The target is a GntR family transcriptional regulator from Eubacteriales.

Target sequence: MFHIDNKSSKAIYEQITEQMKYHVLCGNLKPGDAIPSVRKLALDLNITPGTVAKVYQELEREGIIETIRGKGTFIAEKIELKPDEGKLSMVKKDLKSAILELKMMGYSKDDVTSLVKNLYKEMEV

Starting binder, a nanobody numbered sequentially along its chain: QLQLVESGGGLVQAGGSMRLSCAASRNIALAAVGWHRQAPGKQRELVAKIVFESTSYADSVKGRFTISRDNTKNTVYLQMNSLKVEDTAVYYCAAVNFFEPTPYWGQGTQVTVSS

Backbone model:
């Protein structure tokens, strides 16, 4: 059926939404870049247009994409990401725990910083 | 797991053309796909990238190389025109997909441009 992870606990539309946000955050999609129509993406992913329409509606609500009538859908020129303070607190706790484990392996602050830089490079295509 | 297989490389005269293919084992419609190259003794460099219909190119190949995608075949292409001796390298396809955020790499295909 789909090359979307059907074993995930996340709904298909959430998985697609996260991937599109990932491309914007990593710079694979830049402000002003065109993205496919709802129908074209639905065809390419072999899912219903309703699912893709829900994704595009959410991304537009969040200010990540803009639809320009007669021209198509584009990555928004100005993207405002809103921090989630509860998620940030949880992520910081996990990060501190990971740093402690690395220090127990003998990693210095500089070693950990280099590791993080390499992780960013591994995530780019 | 996502597998990428490059093909289409070989020997070509300067000024010639060649088309590389990157066949994916899974749907890549959401993937960011890049062509990289590594000349002997050089670092691997990004040559072209495609996400949906959005493309970008290294300055050294702009206007000569074109990246494209056929999602019905799960394949990404690199059309290389006006080839130069300095384009000689192993060309690698890399992709990042929704379920596997770390890039998957192909094994590479050799392109040799003779004068």
């Amino acid at each position: 059926m789909f090359h979307i992870d059907n074993k995930s606990s996340k709904a298909i539309y959430e998985q697609i939404t996260e991937q599109m946000k990932y491309h914007v955050l990593c710079g694979n999609l830049k402000p002003g870049d065109a993205i496919p129509s709802v129908r074209k993406l639905a065809l390419d992913l072999n899912i219903t247009p309703g699912t893709v329409a829900k994704v595009y509606q959410e991304l537009e609500r969040e200010g990540i994409i803009e639809t320009i009538r007669g021209k198509g859908t584009f990555i928004a020129e100005k993207i405002e990401l809103k921090p989630d303070e509860g998620k940030l607190s949880m992520v910081k706790k996990d990060l501190k725990s990971a740093i402690l484990e690395l220090k127990m392996m003998g990693y210095s602050k500089d070693d950990v910083t280099s590791l993080v830089k390499n992780l960013y490079k591994e995530m780019e295509v | 797991q996502l597998q990428l297989v490059e093909s289409g490389g070989g020997l070509v005269q300067a000024g010639g053309s060649m088309r590389l293919s990157c066949a994916a084992s899974r749907n890549i419609a959401l993937a960011a796909v890049g062509w990289h190259r590594q000349a002997p003794g050089k670092q691997r460099e990004l040559v072209a990238k495609i996400v949906f219909e959005s493309t970008s190119y290294a300055d050294s190949v702009k206007g000569r190389f074109t990246i494209s995608r056929d999602n019905t075949k799960n394949t990404v292409y690199l059309q290389m025109n006006s080839l130069k001796v300095e384009d000689t390298a192993v060309y690698y396809c890399a992709a990042v997909n929704f379920f596997e955020p770390t890039p998957y790499w192909g094994q590479g295909t050799q392109v040799t441009v003779s004068s």

Every structure and outcome here is computed, not measured in an assay.

Problem: What does Arg26Asp, a charge reversal in the binder's CDR1 loop, do to the starting design?

Solution: It is predicted to be harmful, so the starting design remains the running best. Arg26 has no consistent partner on the target, and the aspartate variant cannot be placed reliably. The contacts therefore do not explain the loss.

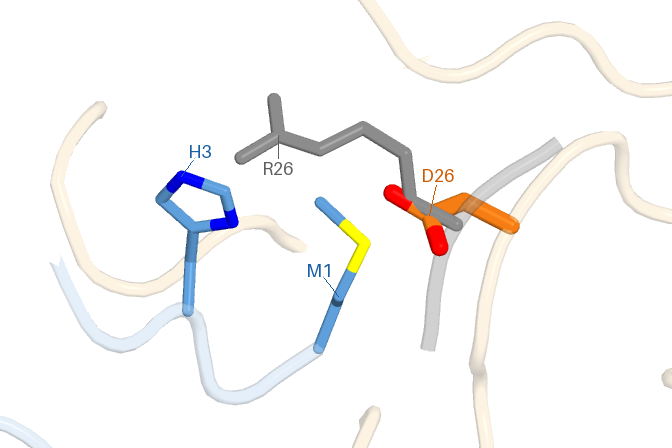
Arg26Asp is shown with the old side chain in gray, the new one in orange and target residues Met1 and His3 in blue. Each close-up shows one of several predicted models, with close polar atoms joined by dashes; a bond that most other predictions lack is treated as absent in the text.

Problem: How does the design fare with Phe52Glu in CDR2?

Solution: It ranks far worse than the running best. Phe52 rests against a hydrophobic patch formed by the target's Met20, Leu29, Ile35 and Pro36, whereas the variant's position on the target is uncertain. Glutamate probably suits this patch poorly, since burying a charge means giving up water with no polar partner in return.

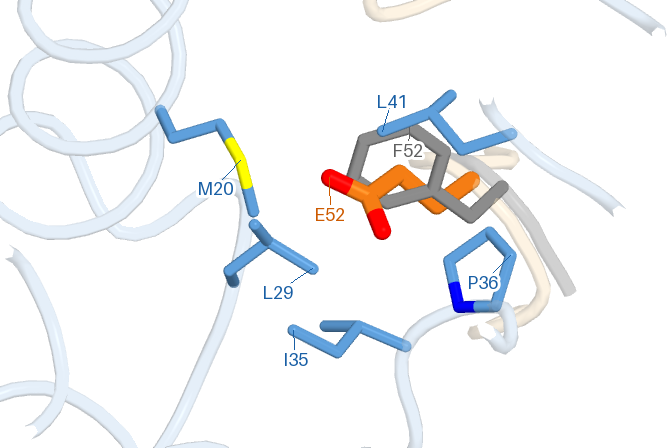
Phe52Glu is overlaid on the earlier design's pose, with target residues Met20, Leu29, Ile35, Pro36 and Leu41.

Problem: What happens with proline at the same position, in Phe52Pro?

Solution: The modelled interaction gets much weaker. The aromatic ring that covers the target's hydrophobic patch is gone, and no dependable arrangement of the complex emerges. Proline is nonpolar, but it is probably too short to fill the space and may also distort the loop's backbone.

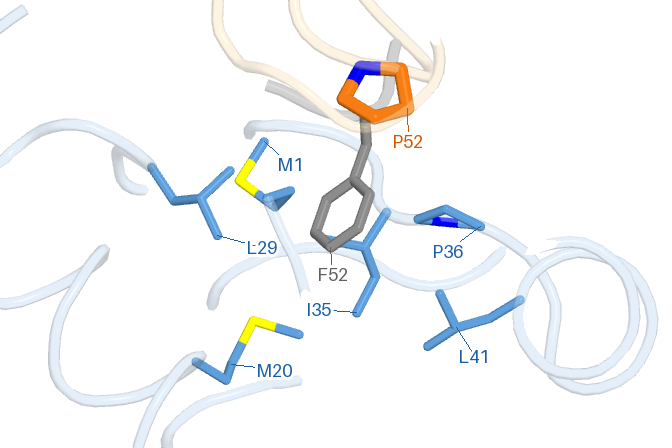
Phe52Pro appears with the target's Met20, Leu29, Ile35, Pro36 and Leu41.

Problem: Phe98His puts a more polar ring into CDR3. What is the effect?

Solution: The mutation is predicted to be harmless, but brings no gain and is not kept. Phe98 lies against the target's Glu18 and Gln19. His98 retains both, reaches target Tyr22, hydrogen-bonds to Glu18 and makes a backbone hydrogen bond to Gln19, while binder Phe99 loses target Gln15. The new bonds may only repay the cost of taking polar groups out of water.

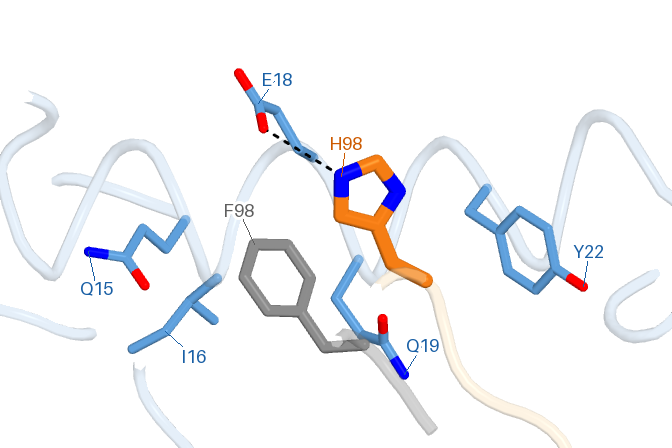
Phe98His is drawn beside target residues Gln15, Glu18, Gln19 and Tyr22.

Problem: How does Asn27Tyr, in CDR1, compare with the running best?

Solution: It ranks worse. Asn27 hydrogen-bonds to the backbone of the target's Asp44, while the tyrosine variant is too uncertainly placed to assign contacts. A long aromatic side chain plausibly cannot put its hydrogen-bond donor where the short amide does.

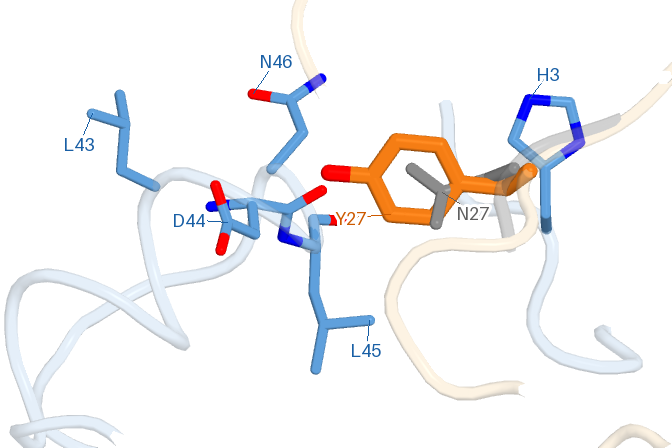
Asn27Tyr is superimposed on the earlier design's pose, with target residues His3, Asp44 and Leu45.

Problem: Ala32Gly removes a methyl group from CDR1. What follows?

Solution: The change is predicted to destabilize the complex. Ala32 touches the target's Asn28 and Val125, and with glycine the binder has no well-defined placement. The cost could come from losing this small contact or from making the backbone more flexible.

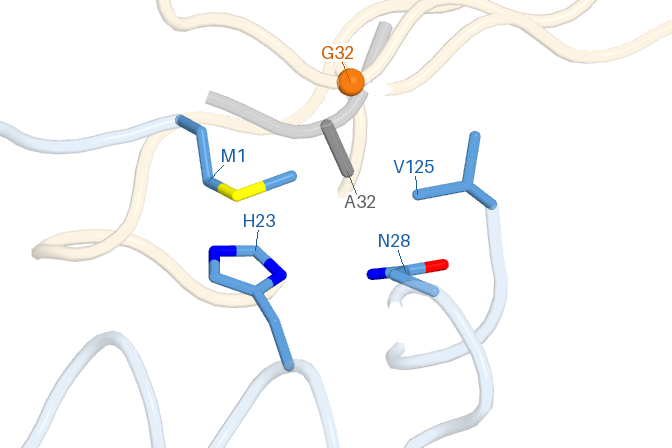
Ala32Gly is shown with the target's His23, Asn28 and Val125.

Problem: What does histidine do at position 27 of CDR1, in Asn27His?

Solution: The predicted effect is negative. The asparagine that bonds to the backbone of target Asp44 is again removed, and the resulting structure is unreliable. Histidine and tyrosine can both donate hydrogen bonds, so the two results suggest that the amide's reach and shape matter here.

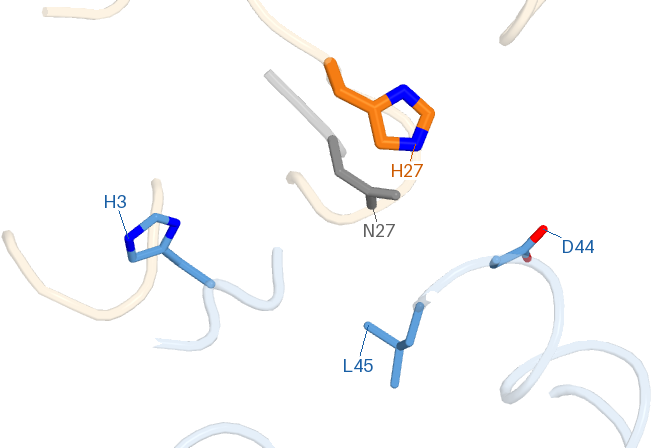
Asn27His appears alongside target residues His3, Asp44 and Leu45.

Problem: Val51Leu lengthens a nonpolar side chain in CDR2. How does it rank?

Solution: It ranks better and becomes the running best. Leu51 meets the same target residues as Val51, namely His23, Asn28 and Leu29. Since the partners are unchanged, the gain probably comes from a closer fit, with the extra carbon filling space that valine leaves open.

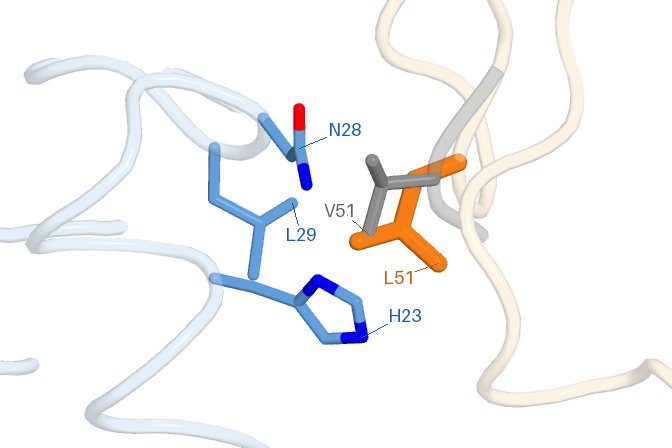
Val51Leu is drawn with the target's His23, Asn28 and Leu29.

Problem: With Leu51 in place, what is the effect of Phe99Met in CDR3?

Solution: The modelled interaction gets stronger, making Val51Leu/Phe99Met the running best. Phe99 lies against the target's Gln15 and Gln19, but Met99 has no lasting target contact, and binder Phe98 leaves target Glu18 and Gln19. Meanwhile, binder Leu2 and Ala31 pick up target Phe2, and binder Leu30 picks up target His3. The benefit may thus be indirect, with removal of the ring letting the target's N-terminus settle against the binder.

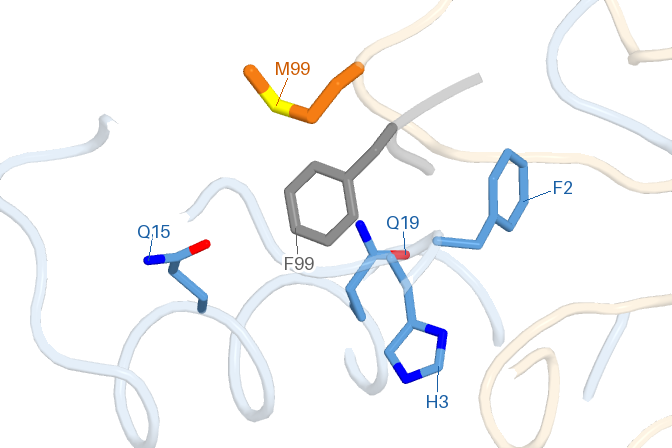
Phe99Met is shown with target residues Phe2, His3, Gln15 and Gln19.

Problem: Phe52Tyr adds a hydroxyl to the aromatic ring in CDR2. What is the result?

Solution: This is predicted to be very harmful. Tyr52 still meets the target's Met20, Leu29 and Pro36, but loses the contact that phenylalanine makes with target Ile35. The hydrophobic patch probably has neither room nor a partner for a hydroxyl, so even this close relative fits badly.

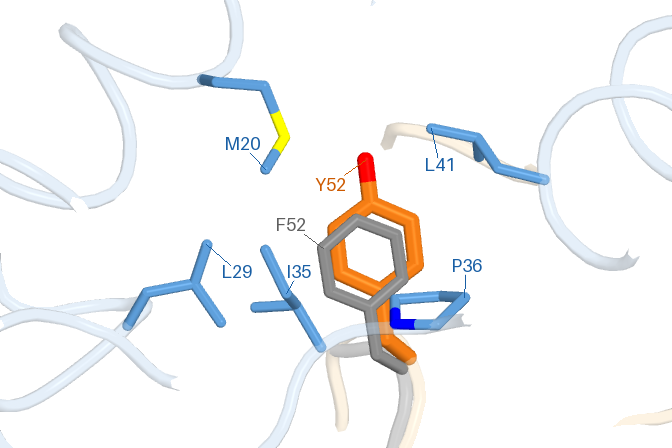
Phe52Tyr appears among the target's Met20, Leu29, Ile35, Pro36 and Leu41.

Problem: How does the complex respond to Ala29Val in CDR1?

Solution: The mutation is predicted to stabilize it and joins Leu51 and Met99 in the running best. Ala29 touches target Asp44, while Val29 also reaches target Leu45 and makes a backbone hydrogen bond to target His3. Binder Asn27 trades its contacts with target Met1 and Phe2 for a backbone bond to His3. Binder Ser54 gains a hydrogen bond to target Lys30, and binder Ala31 loses Phe2. The added nonpolar contact with Leu45 is a likely contributor, though the other shifts may matter too.

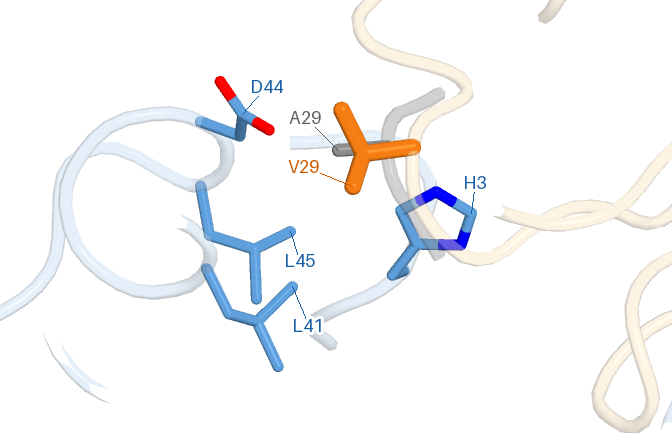
Ala29Val is drawn beside target residues His3, Leu41, Asp44 and Leu45.

Problem: Ala32Glu brings an acidic side chain into CDR1. How does the variant fare?

Solution: It ranks about level with the running best and is not carried forward. Glu32 keeps alanine's contact with target Asn28 but not with Val125. Binder residues 27, 29 and 30 lose their backbone bonds to target His3, while binder Ile28 and Ala31 gain target Phe2 and binder Phe98 regains target Glu18. Taken with the glycine result, this suggests that having a side chain here matters more than keeping it small.

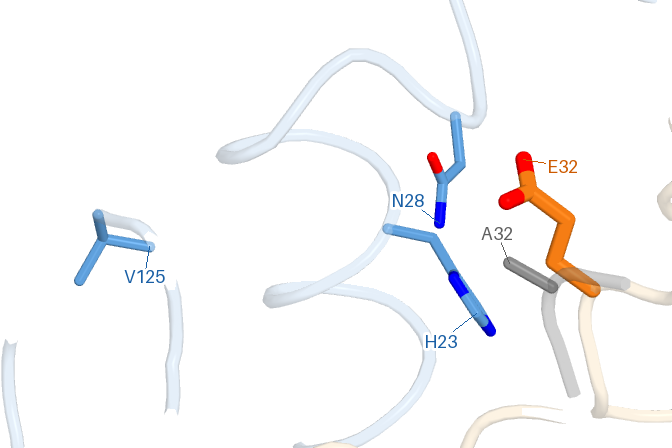
Ala32Glu is shown with the target's His23, Asn28 and Val125.

Problem: What comes of Ala31Trp, at the neighbouring CDR1 position?

Solution: The predicted effect is neutral, and Ala31 stays. Alanine only grazes the target's Phe2, His3 and His23, whereas tryptophan rests on His3. Binder Asn27 and Leu30 gain contact with Phe2, and binder His36 bonds to the backbone of target Val125. However, binder Leu2 loses Phe2, and binder Asn27 and Val29 lose their backbone bonds to His3. The gains and losses appear to cancel.

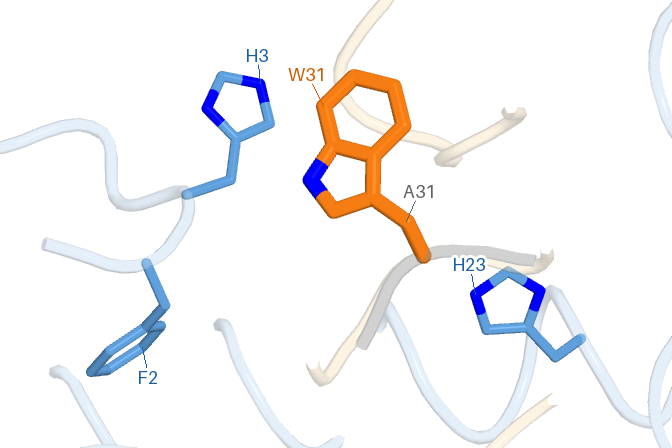
Ala31Trp appears with target residues Phe2, His3 and His23.

Problem: How does the CDR1 charge reversal Arg26Glu affect the running best?

Solution: The modelled interaction is about as strong as before, so Arg26 is retained. Arginine now lies against the target's Phe2. Glutamate instead hydrogen-bonds to that residue's backbone, and binder Ala31 also gains contact with it. Negative charge alone therefore seems a poor explanation for the Arg26Asp result, although both side-chain length and the surrounding design differ.

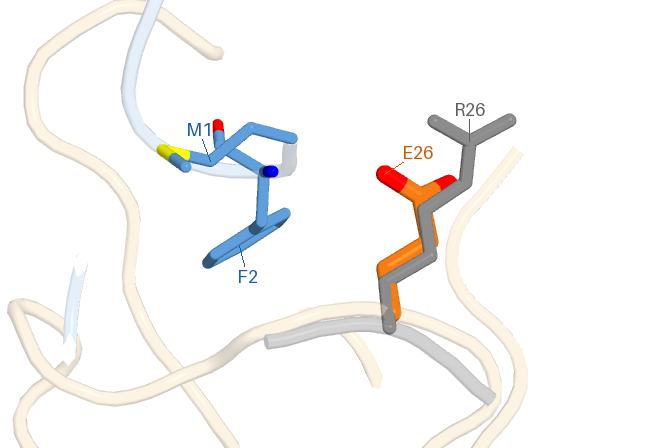
Arg26Glu is drawn with the target's Met1 and Phe2.

Problem: Ser54Phe exchanges a hydroxyl for an aromatic ring in CDR2. What happens?

Solution: The variant ranks far worse. Ser54 hydrogen-bonds to the target's Lys30 and Asp33, while Phe54 lies against target Leu29, Asp33 and Ala34 and makes neither bond. Binder Ala31 gains target Phe2, but binder Ala32 loses target Asn28, and binder Asn27 and Val29 lose their backbone bonds to target His3. Nonpolar contact seems a poor substitute for hydrogen bonds to this charged pair.

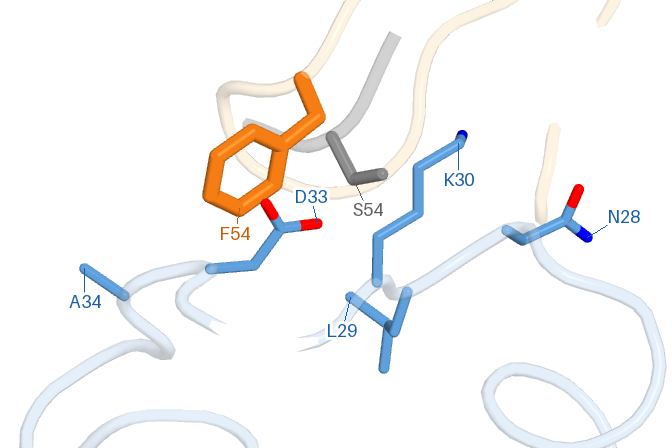
Ser54Phe is shown beside target residues Leu29, Lys30, Asp33 and Ala34.

Problem: What is the effect of Val33Asp, at the end of CDR1?

Solution: It is predicted to be harmless, and the running best is unchanged. Binder Val33 merely brushes the target's Val125, and the aspartate has no steady partner. Binder residues 27, 29 and 30 lose their backbone bonds to target His3, but binder Asn27 engages target Met1 and Phe2, and binder Asn97 meets His3. The target's N-terminus seems able to take several comparable arrangements.

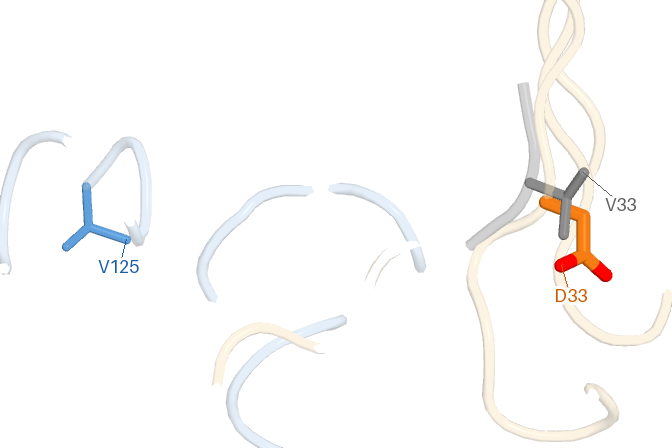
Val33Asp appears with the target's Val125.

Problem: How does the design respond to threonine in CDR2, with Phe52Thr?

Solution: The predicted effect is strongly negative. In the running best, Phe52 contacts the target's Met20, Leu29, Ile35, Pro36 and Leu41, and Thr52 keeps only Pro36. Binder Ala32 also loses target Asn28 and Val125, and new contacts from binder Ala31 and Phe98 do not compensate. Threonine is probably too small and too polar to cover the patch.

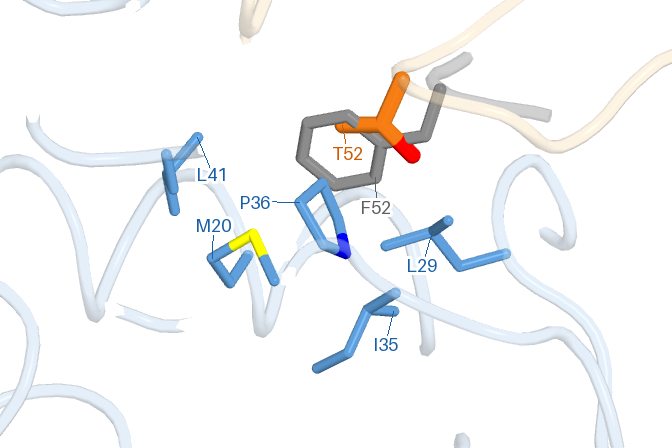
Phe52Thr is drawn among target residues Met20, Leu29, Ile35, Pro36 and Leu41.

Problem: Ser54Asp places a carboxylate in CDR2. How does it compare with the running best?

Solution: The modelled interaction gets weaker. Serine's hydrogen bonds to the target's Lys30 and Asp33 disappear, and Asp54 sits against the negative charge of that same Asp33. Binder Asn27 and Val29 also lose their backbone bonds to target His3, and binder Ala32 loses target Val125, though binder Pro101 gains target Glu122. Repulsion between the two acids probably adds to the cost of the lost bonds.

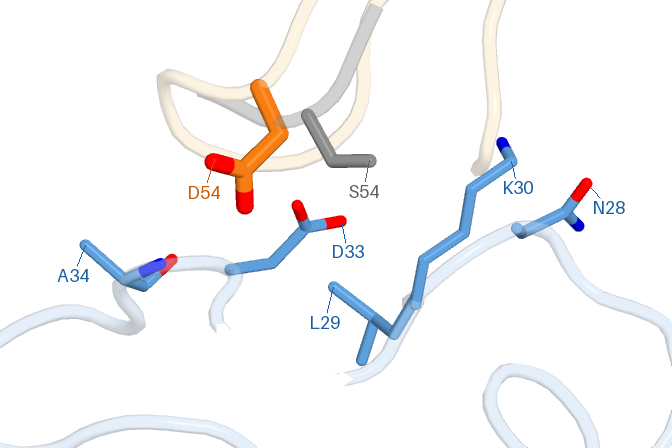
Ser54Asp is shown with the target's Leu29, Lys30, Asp33 and Ala34.

The best design overall is Ala29Val/Val51Leu/Phe99Met. It ranks far better than the starting design, and its interface is predicted with moderate confidence.

Final sequence: QLQLVESGGGLVQAGGSMRLSCAASRNIVLAAVGWHRQAPGKQRELVAKILFESTSYADSVKGRFTISRDNTKNTVYLQMNSLKVEDTAVYYCAAVNFMEPTPYWGQGTQVTVSS

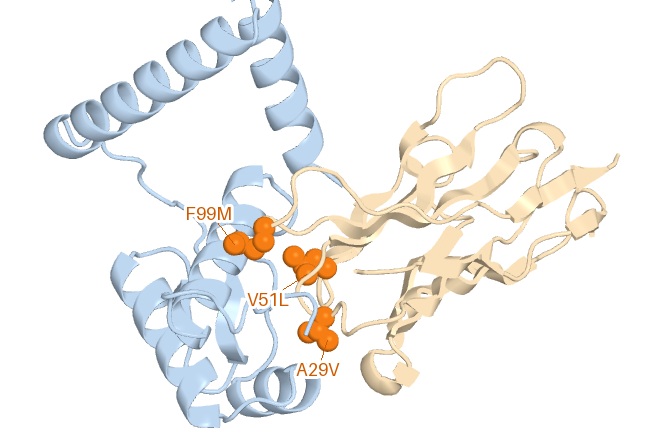
The whole final complex shows the target in pale blue and the binder in pale orange, with the side chains of Ala29Val/Val51Leu/Phe99Met as orange spheres.

Against this target, the predictions favor a binder anchored through CDR2. Binder Phe52 covers the hydrophobic patch of target Met20, Leu29, Ile35, Pro36 and Leu41, which appears to need a large, wholly nonpolar ring. Beside it, leucine is preferred to valine at position 51, against target His23 and Leu29. Position 54 favors serine, small and neutral, which can hydrogen-bond to both Lys30 and Asp33 of the target.

In CDR1, the predictions favor asparagine at position 27 for the backbone of target Asp44, valine at 29 to reach target Leu45, and a residue with a side chain at 32. Binder Leu30, Lys49 and Asn71 also contact the target, but no variant tests them. In CDR3, methionine is preferred to phenylalanine at 99, apparently through an indirect effect. Binder positions 31, 33 and 98 each accept the one substitution tried without gain, and position 26 accepts glutamate in the final design.

The changes most strongly disfavored are glutamate, proline, threonine or even tyrosine at binder position 52, and phenylalanine at 54. The predictions also argue against aspartate at 54, where it faces the target's Asp33, tyrosine or histidine at 27, glycine at 32 and, at least in the starting design, aspartate at 26.